A binder for this site has to satisfy greasy and charged chemistry at once. The target, an XRE family transcriptional regulator from Enterobacteriaceae, presents a largely helical surface where hydrophobic side chains lie among acidic and basic ones. Covering the hydrophobic groups is generally favorable, but taking water away from their charged neighbors is costly unless the binder supplies new partners.

The target sequence is: MTGWELRIWRKSMLWSREKAAREFGVTQRTWHAWENAVQVDVTVWRTTQALSVRDLLPHMQGMRKADIIRRLENELGETAEDV

The starting binder is a nanobody with this sequence: QVQLQESGGGLVQPGSSLRLSCAASGFTFDDAKMHWVRQAPGKGPEWVSIIDHKRNRTNYATSVKGRFSISRDNPSKTLYLQMNSLRPEDSAVYYCARGGFFFLFRFLRFGEDVYRGQGTQVTVSS

Computed backbone of the complex, before any changes:
């Protein structure tokens, strides 16, 4: 995951940089550095996956089971280039 | 079963406005975050905008912020993109996408088709 992709992820969560930094337990300066890095650590990427699933949880009751499974497979899936 | 159909594209002059629509079916639209993405000829895909299910929270790519406005009408299951002050660099096929960053990520990184519509062409030319 690149820093650019992390920025798009944060924007897709509808989060400010301040909110994202707080959720990851880092300073805003550290978060800014991550978004501008060529690559972010795999633990950052795995945390984005977990937070994306947490963001989905309140909406699962309105989803069909097959849609939930497909969404979880997508949110938690890995590709070789993304690790 | 998921179907997304984009419409409202066309050929316009620079500085013009267009309103794109996306008709959605086959999922619970009211609980989904919705995105617009675009792809110019010979370029990689570009994320454009997101709106949450509550219609109150939006975000935009820096390239379109202040010019484009995303909206939705949950009763009609329709997503909109109001595009003002159009520029030649806005020329692209525009796609709507159901939420989930990692669906979007596959499209952005690998060009994988993650939506069900054929898109709508916007061409801005003098």
């Amino acid at each position: 995951m690149t820093g650019w992709e992390l920025r798009i992820w944060r924007k897709s969560m509808l989060w400010s940089r301040e909110k994202a930094a707080r959720e990851f337990g880092v300073t805003q300066r550290t978060w800014h550095a991550w978004e501008n890095a060529v690559q972010v650590d795999v633990t950052v990427w795995r945390t984005t996956q977990a937070l994306s699933v947490r963001d989905l949880l309140p909406h699962m009751q309105g989803m069909r089971k097959a849609d939930i499974i497909r969404r979880l497979e997508n949110e938690l899936g890995e590709t070789a280039e993304d690790v | 079963q998921v179907q997304l159909q984009e419409s409202g594209g066309g050929l316009v002059q620079p500085g013009s406005s267009l309103r794109l629509s996306c008709a959605a079916s086959g999922f619970t639209f009211d609980d989904a975050k919705m995105h617009w993405v675009r792809q110019a000829p010979g370029k990689g895909p570009e994320w454009v905008s997101i709106i949450d299910h509550k219609r109150n929270r939006t975000n935009y790519a820096t390239s379109v912020k202040g010019r484009f406005s995303i909206s939705r009408d949950n009763p009609s299951k329709t997503l909109y993109l109001q595009m003002n002050s159009l520029r030649p660099e806005d020329s692209a096929v525009y796609y709507c996408a159901r939420g989930g960053f990692f669906f979007l990520f596959r499209f952005l990184r690998f060009g994988e088709d993650v939506y069900r519509g054929q898109g709508t062409q916007v061409t801005v030319s003098s």

All structures and binding effects described here are computed predictions, not experimental observations. Residues are numbered sequentially along each chain, without an antibody numbering scheme. Each step mutates the running best, initially the starting nanobody, whose binding loops are called CDR1, CDR2 and CDR3.

The first step combines Lys33→Arg in CDR1 with Phe101→Val in CDR3. Lys33 forms a salt bridge with target Asp55, while Phe101 rests against target Met1, Ile8 and Trp9. The pair ranks worse and is dropped. The mutant cannot be placed confidently on the target, so its contacts are unknown. Valine may be too small for that hydrophobic patch, but either mutation could be responsible.

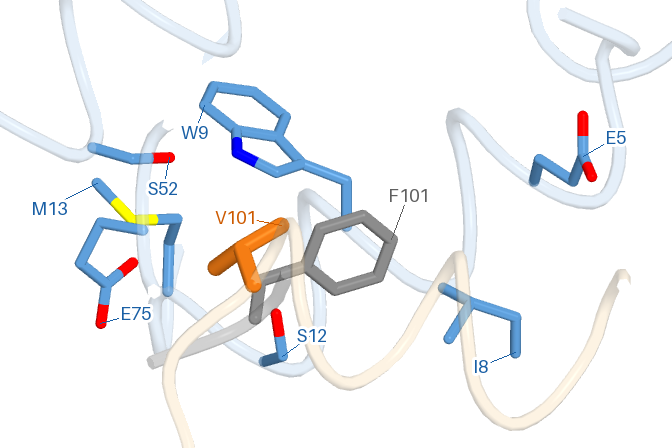
Phe101→Val, with the old side chain in gray, the new one in orange and target residues, including Ile8 and Trp9, in blue. Throughout, dashed lines are the polar contacts of just the one model drawn; the text follows the consensus of the predictions, so the two can differ.

Next comes Asp31→Leu in CDR1, where the aspartate only grazes target His59. The mutation is predicted to be tolerated, with no gain, and is not kept. Leucine lies against target Gly62, a contact that may bury too little surface to matter.

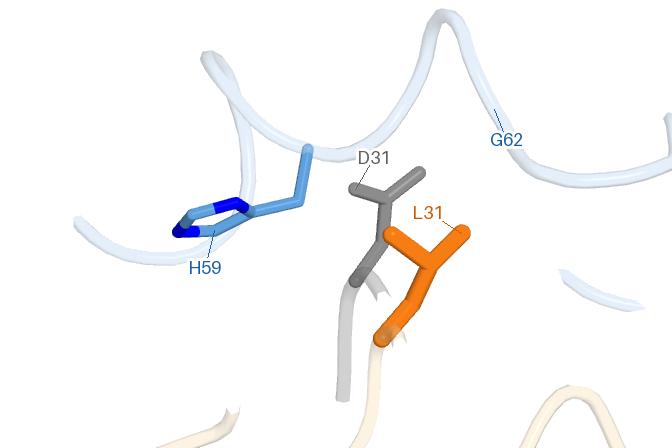
Asp31→Leu beside target His59 and Gly62.

Asp52→Lys reverses the charge of a CDR2 residue that sits against target Leu14. Predicted affinity falls, and the aspartate stays. No reliable bound arrangement emerges, so there are no new contacts to explain the loss.

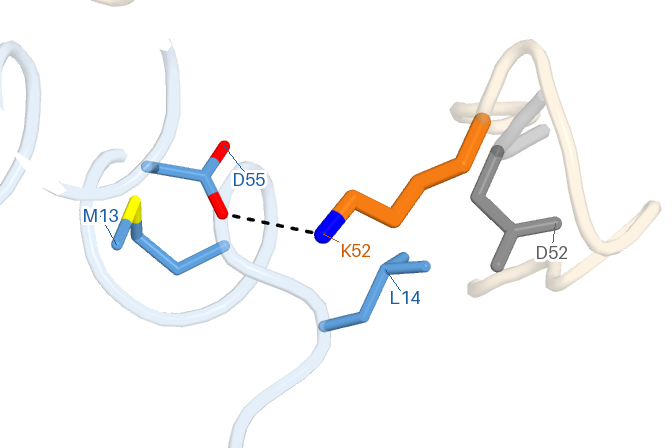
Asp52→Lys with target Met13, Leu14 and Asp55.

Phe27→Leu and Phe105→Asn replace two aromatic rings together. Phe27, in CDR1, has no lasting contact with the target, whereas Phe105, in CDR3, lies against target Glu5 and Asp82. The combination is predicted to be damaging and is discarded. Its placement on the target is too uncertain to read. Asparagine may give up useful nonpolar contact, or leucine may alter the shape of CDR1, and this step cannot separate the two.

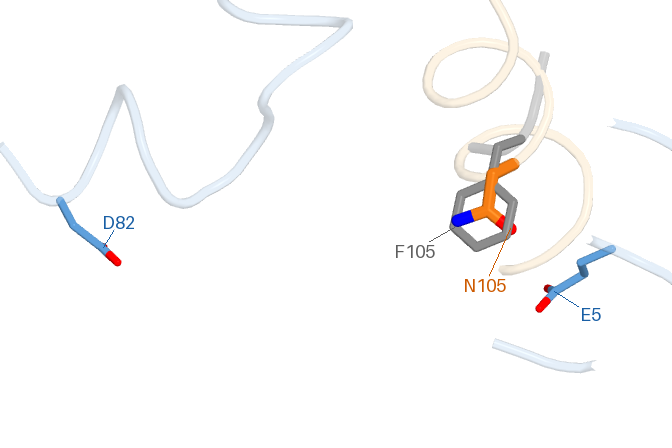
Phe105→Asn with target Glu5 and Asp82.

Asp31→Thr puts a small, neutral polar group in place of the aspartate that brushes target His59. The ranking is essentially unchanged, and the starting design remains the running best. Threonine finds no lasting partner, which suggests that the original contact contributes little.

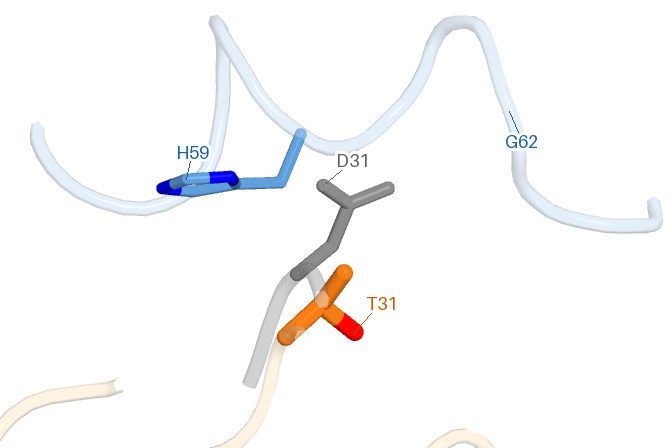
Asp31→Thr near target His59 and Gly62.

Phe103→Tyr adds a hydroxyl to a CDR3 ring that rests on target Arg71 and Asn74. Predicted affinity rises, and the mutation joins the running best. Tyrosine touches the same two residues, while binder Arg98 no longer sits close to the like charge of target Arg71. Relief of that repulsion may help, and a more polar ring plausibly suits these polar neighbors.

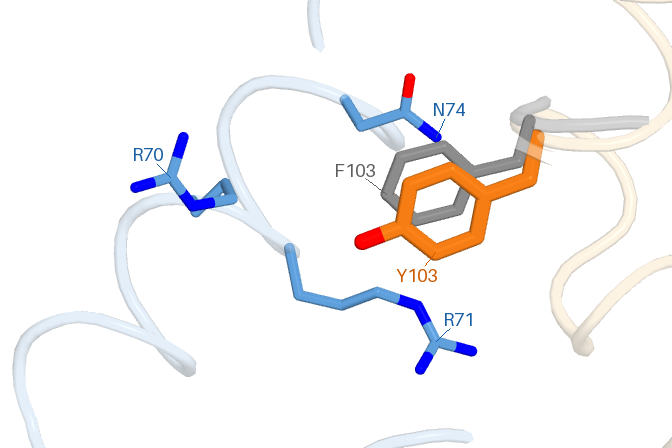
Phe103→Tyr with target Arg70, Arg71 and Asn74.

The next step pairs Ala32→Tyr in CDR1 with Phe110→His in CDR3. Ala32 makes no consistent contact, and in the running best Phe110 touches target Val83. The modelled interaction gets stronger, so both mutations are carried forward. Tyr32 reaches target Arg71, while His110 has no regular partner. An aromatic ring can lie favorably against arginine's flat, charged end, which makes Tyr32 a plausible contributor, but neither mutation is tested alone.

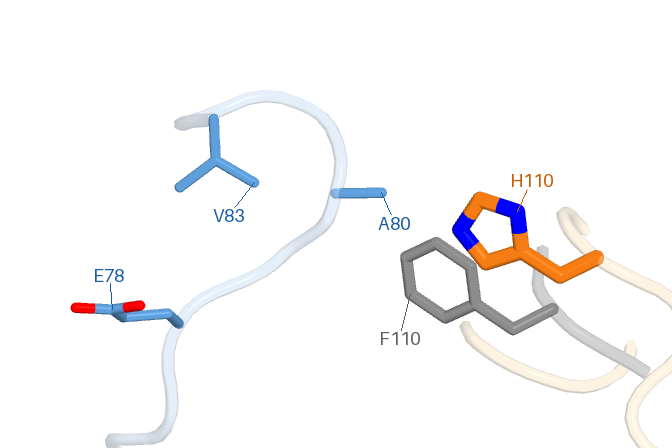
Phe110→His near target Glu78, Ala80 and Val83.

Asp31→Leu is tried in this new background, where the aspartate lightly touches target Met63 and Arg71. Predicted affinity holds about level, and Asp31 is retained. Leucine settles against target Gly62 and Met63, but the added nonpolar contact apparently brings no net benefit.

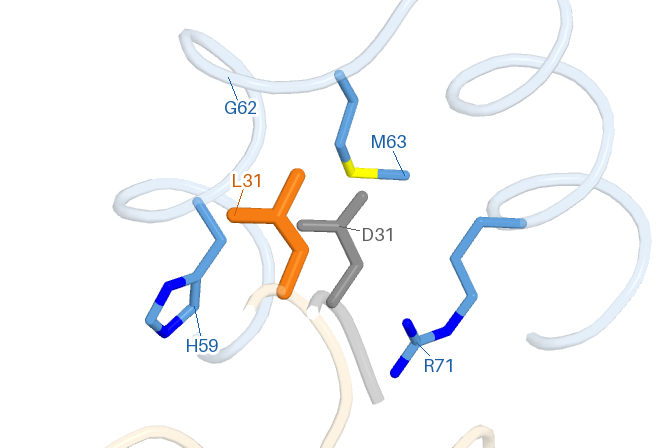
Asp31→Leu with target His59, Gly62, Met63 and Arg71.

Asn59→Trp enlarges a CDR2 residue that lies against target Lys11. The mutant ranks worse and is set aside. Tryptophan spreads across target Lys11, Leu14, Trp15 and Ser16. Elsewhere, binder Lys33 gains contact with target Leu14 and binder Arg109 hydrogen bonds to the backbone of target Val83, while binder Phe105 loses its contact with target Trp45. The large ring may disturb the fit at a distance, though the contacts do not clearly explain the result. Touching more of the target does not guarantee a better design.

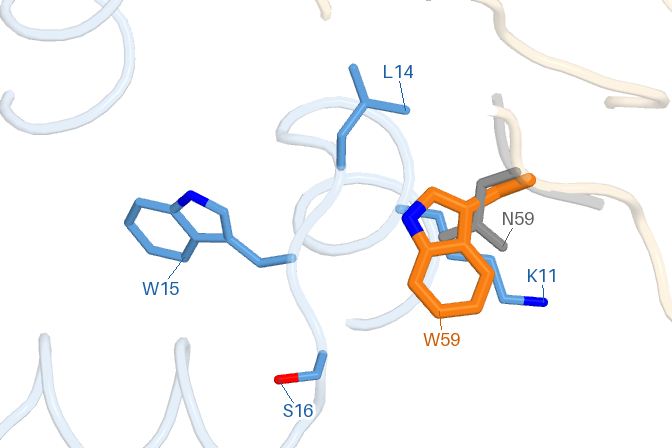
Asn59→Trp with target Lys11, Leu14, Trp15 and Ser16.

Asp52→Arg in CDR2 comes together with Arg106→Asn in CDR3. Asp52 touches target Leu14, and Arg106 hydrogen bonds to target Asn74. The pair is predicted to be tolerated but no better, and is not adopted. Arg52 keeps the Leu14 contact and adds a salt bridge to target Asp55, while Asn106 has no steady partner. The nanobody also shifts. Its Gly99 backbone bonds to target Asn74, and its Asp31 meets target Met63 but approaches the like charge of target Asp67. Binder Lys33 loses a hydrogen bond to the backbone of target Ser12, and binder Phe101 leaves target Ile8. Gains and losses may cancel. The result also cautions against blaming the earlier lysine result on positive charge alone.

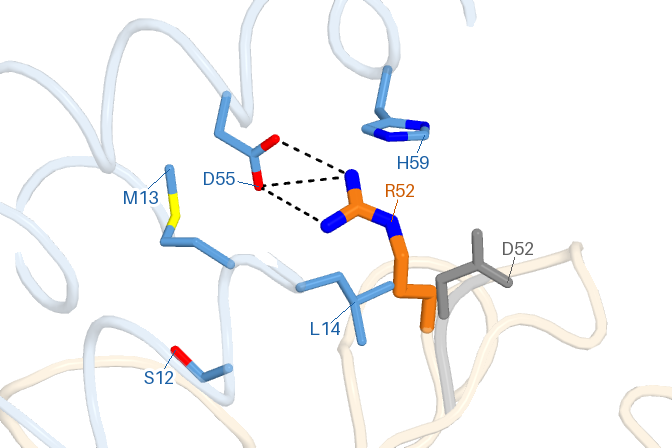
Asp52→Arg with target residues including Leu14, Asp55 and His59.

Phe105→Leu exchanges the CDR3 ring, now resting on target Glu5 and Trp45, for a smaller aliphatic group. The mutation is predicted to be advantageous and is kept. Leucine has the same partners, so the contacts alone do not explain the gain. It may fit the space more comfortably while preserving the hydrophobic character that asparagine lacks.

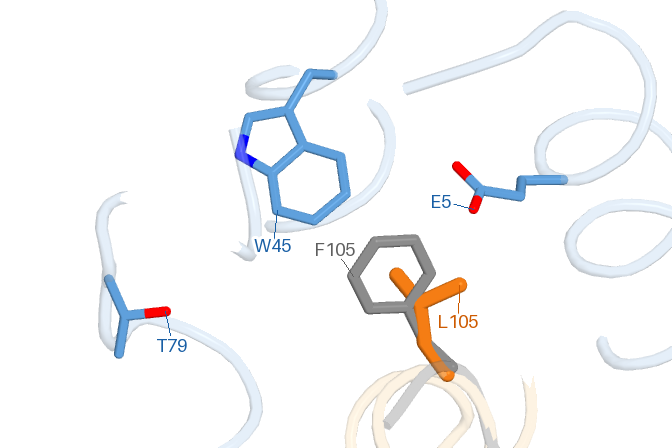
Phe105→Leu with target Glu5, Trp45 and Thr79.

Arg57→Phe changes a CDR2 residue that leans on target Leu14. The modelled interaction gets weaker, and arginine stays. Phenylalanine still touches Leu14, while binder Phe101 gains target Met1 and binder Phe102 loses target Thr48. Arg57 hydrogen bonds to the target backbone in the starting design, which a phenyl ring cannot do. That bond is not evident just before this step, however, so the explanation is tentative.

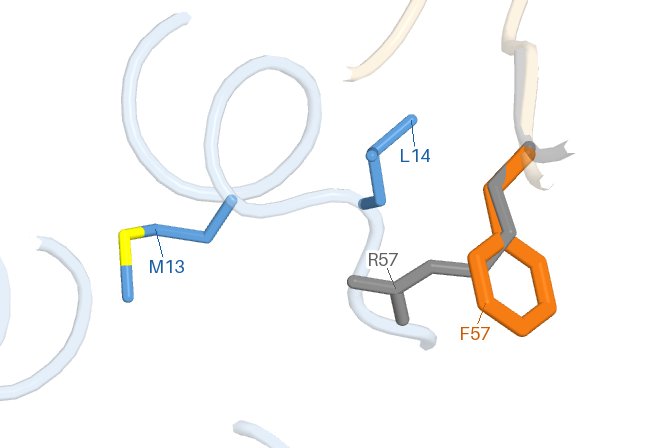
Arg57→Phe beside target Met13 and Leu14.

Arg55→Gly in CDR2 is combined with Gly100→Glu in CDR3. Binder Arg55 has no persistent target contact, and Gly100 only skims target Glu75. The pair ranks better and enters the running best. Gly55 also lacks a partner, but Glu100 lies against target Arg71 and hydrogen bonds to target Asn74. Binder Tyr103 now bonds to Asn74 too, and binder Phe102 trades target Thr48, Gln49 and Glu75 for Glu78. The new hydrogen bonds and an acid near Arg71 offer a likely explanation, although removing Arg55 could also contribute.

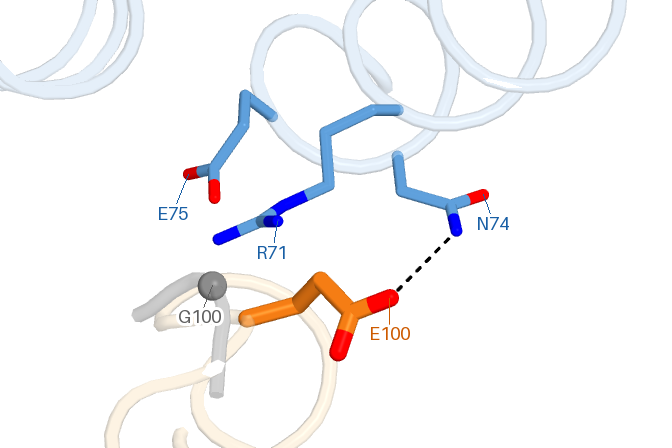
Gly100→Glu with target Arg71, Asn74 and Glu75.

Arg57→Met and Phe101→Met introduce flexible, nonpolar side chains. In the running best, Arg57 both touches target Leu14 and hydrogen bonds to its backbone, and Phe101 covers target Met1, Ile8 and Trp9. Predicted affinity falls, and neither mutation is kept. Met57 touches Leu14 without the hydrogen bond, and Met101 holds Ile8 and Trp9 but loses Met1. Binder His110 picks up target Val83. Either loss could account for the decline.

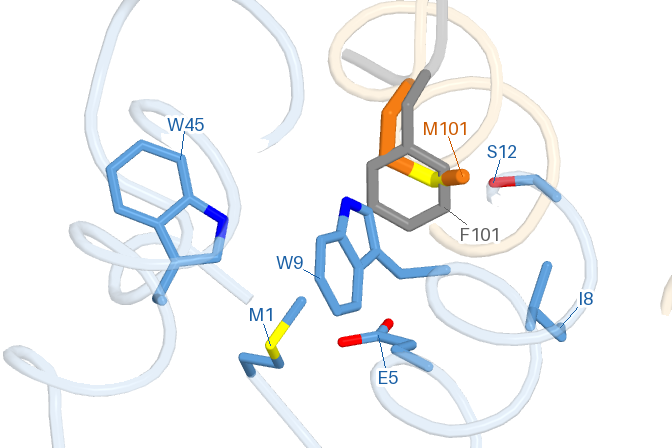
Phe101→Met with target residues including Met1, Ile8 and Trp9.

Arg57→Trp is then paired with Arg109→Tyr in CDR3. Arg57 holds target Leu14 as before. Arg109 lies along target Glu5, forms salt bridges with target Glu5 and Asp82, and hydrogen bonds to the Asp82 backbone. The mutant ranks far worse and is rejected. Trp57 still touches Leu14 and Tyr109 still touches Glu5, but the polar bonds of both arginines are gone. Binder Leu105 also loses target Trp45, and binder Leu108 loses target Ile8. The missing salt bridges are a likely cause, though this step alone cannot divide the blame.

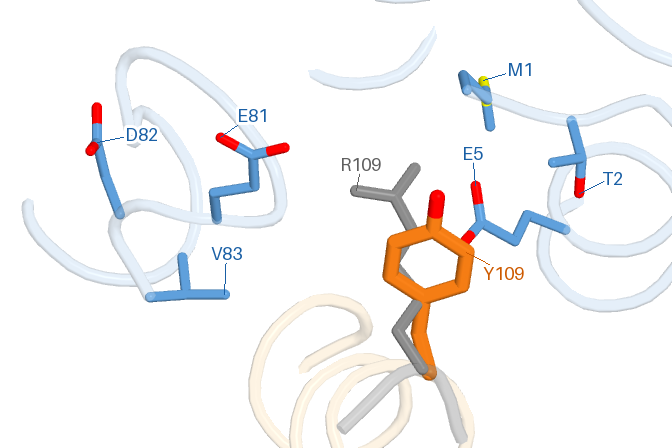
Arg109→Tyr with target residues including Glu5, Glu81 and Asp82.

Asp31→Leu returns, with the backbone of Asp31 now hydrogen bonded to target Arg71. The modelled interaction is about as strong as before, and the running best is unchanged. Leucine contacts target Gly62 and Met63 in place of that bond, and binder Arg109 no longer lies closely along target Glu5. Position 31 appears to have little preference among the side chains tried.

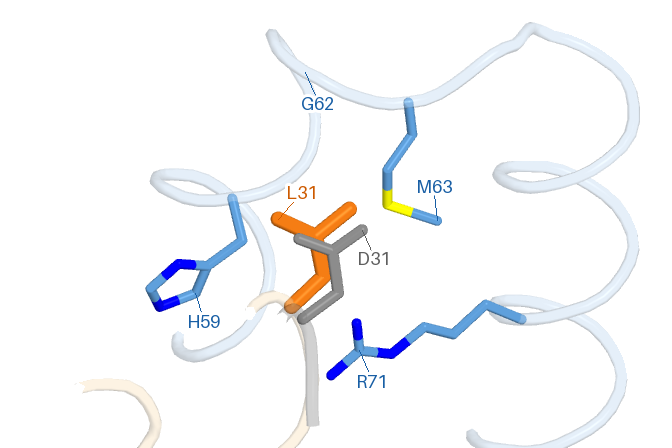
Asp31→Leu near target Gly62, Met63 and Arg71.

Arg109→Tyr is now made alone, replacing the arginine that pairs with target Glu5 and Asp82. Predicted affinity falls sharply, and Arg109 stays. Tyrosine touches Glu5 and hydrogen bonds to it, but forms no salt bridge and leaves Asp82. Binder Glu100 gains packing against target Asn74, while binder Phe102 loses target Glu78 and binder Leu108 again loses target Ile8. This mutation is enough by itself for a large loss, probably because a neutral hydroxyl cannot replace a positive charge shared between two acids.

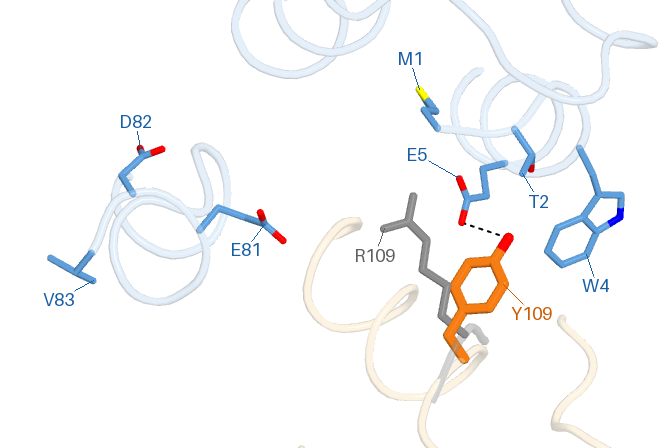
Arg109→Tyr with target residues including Trp4, Glu5 and Asp82.

The best design overall carries Ala32→Tyr, Arg55→Gly, Gly100→Glu, Phe103→Tyr, Phe105→Leu and Phe110→His. It ranks far better than the start, and its interface is predicted with moderate confidence.

Its sequence is: QVQLQESGGGLVQPGSSLRLSCAASGFTFDDYKMHWVRQAPGKGPEWVSIIDHKGNRTNYATSVKGRFSISRDNPSKTLYLQMNSLRPEDSAVYYCARGEFFYLLRFLRHGEDVYRGQGTQVTVSS

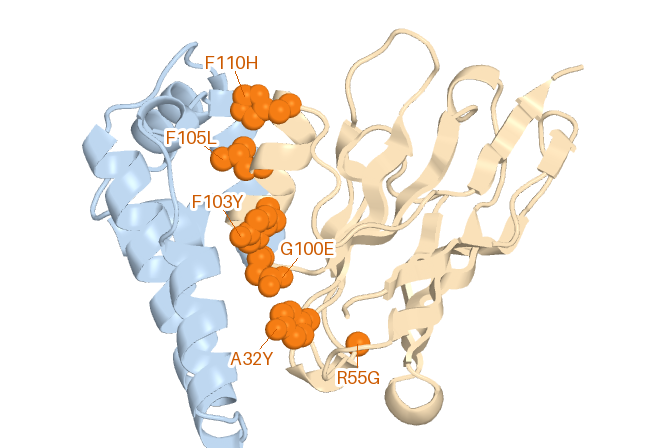
The final complex, with the target in pale blue, the binder in pale orange and the side chains that differ from the start as orange spheres.

The predictions favor a binder that pairs with this target's charged and polar groups while covering its hydrophobic ones. The clearest preference is for arginine at binder position 109, between target Glu5 and Asp82. Arginine is also favored at 57, where it can both touch target Leu14 and bond to its backbone, and the best design retains Lys33 opposite target Asp55. Around target Arg71 and Asn74, the predictions favor tyrosine at 103, along with tyrosine at 32 and glutamate at 100, although those two are supported only by paired mutations.

For hydrophobic contact, leucine is preferred to phenylalanine at 105, against target Trp45, and the best design keeps Phe101 over target Met1, Ile8 and Trp9. Binder Trp47, Ile50 and Leu108 add contacts around target Ile8 and Leu14, but are never varied. The predictions argue against trading Arg57 or Arg109 for aromatic rings or placing tryptophan at 59. Less firmly, they disfavor lysine at 52, valine or methionine at 101 and asparagine at 105, and they see little to gain from a greasier side chain at 31.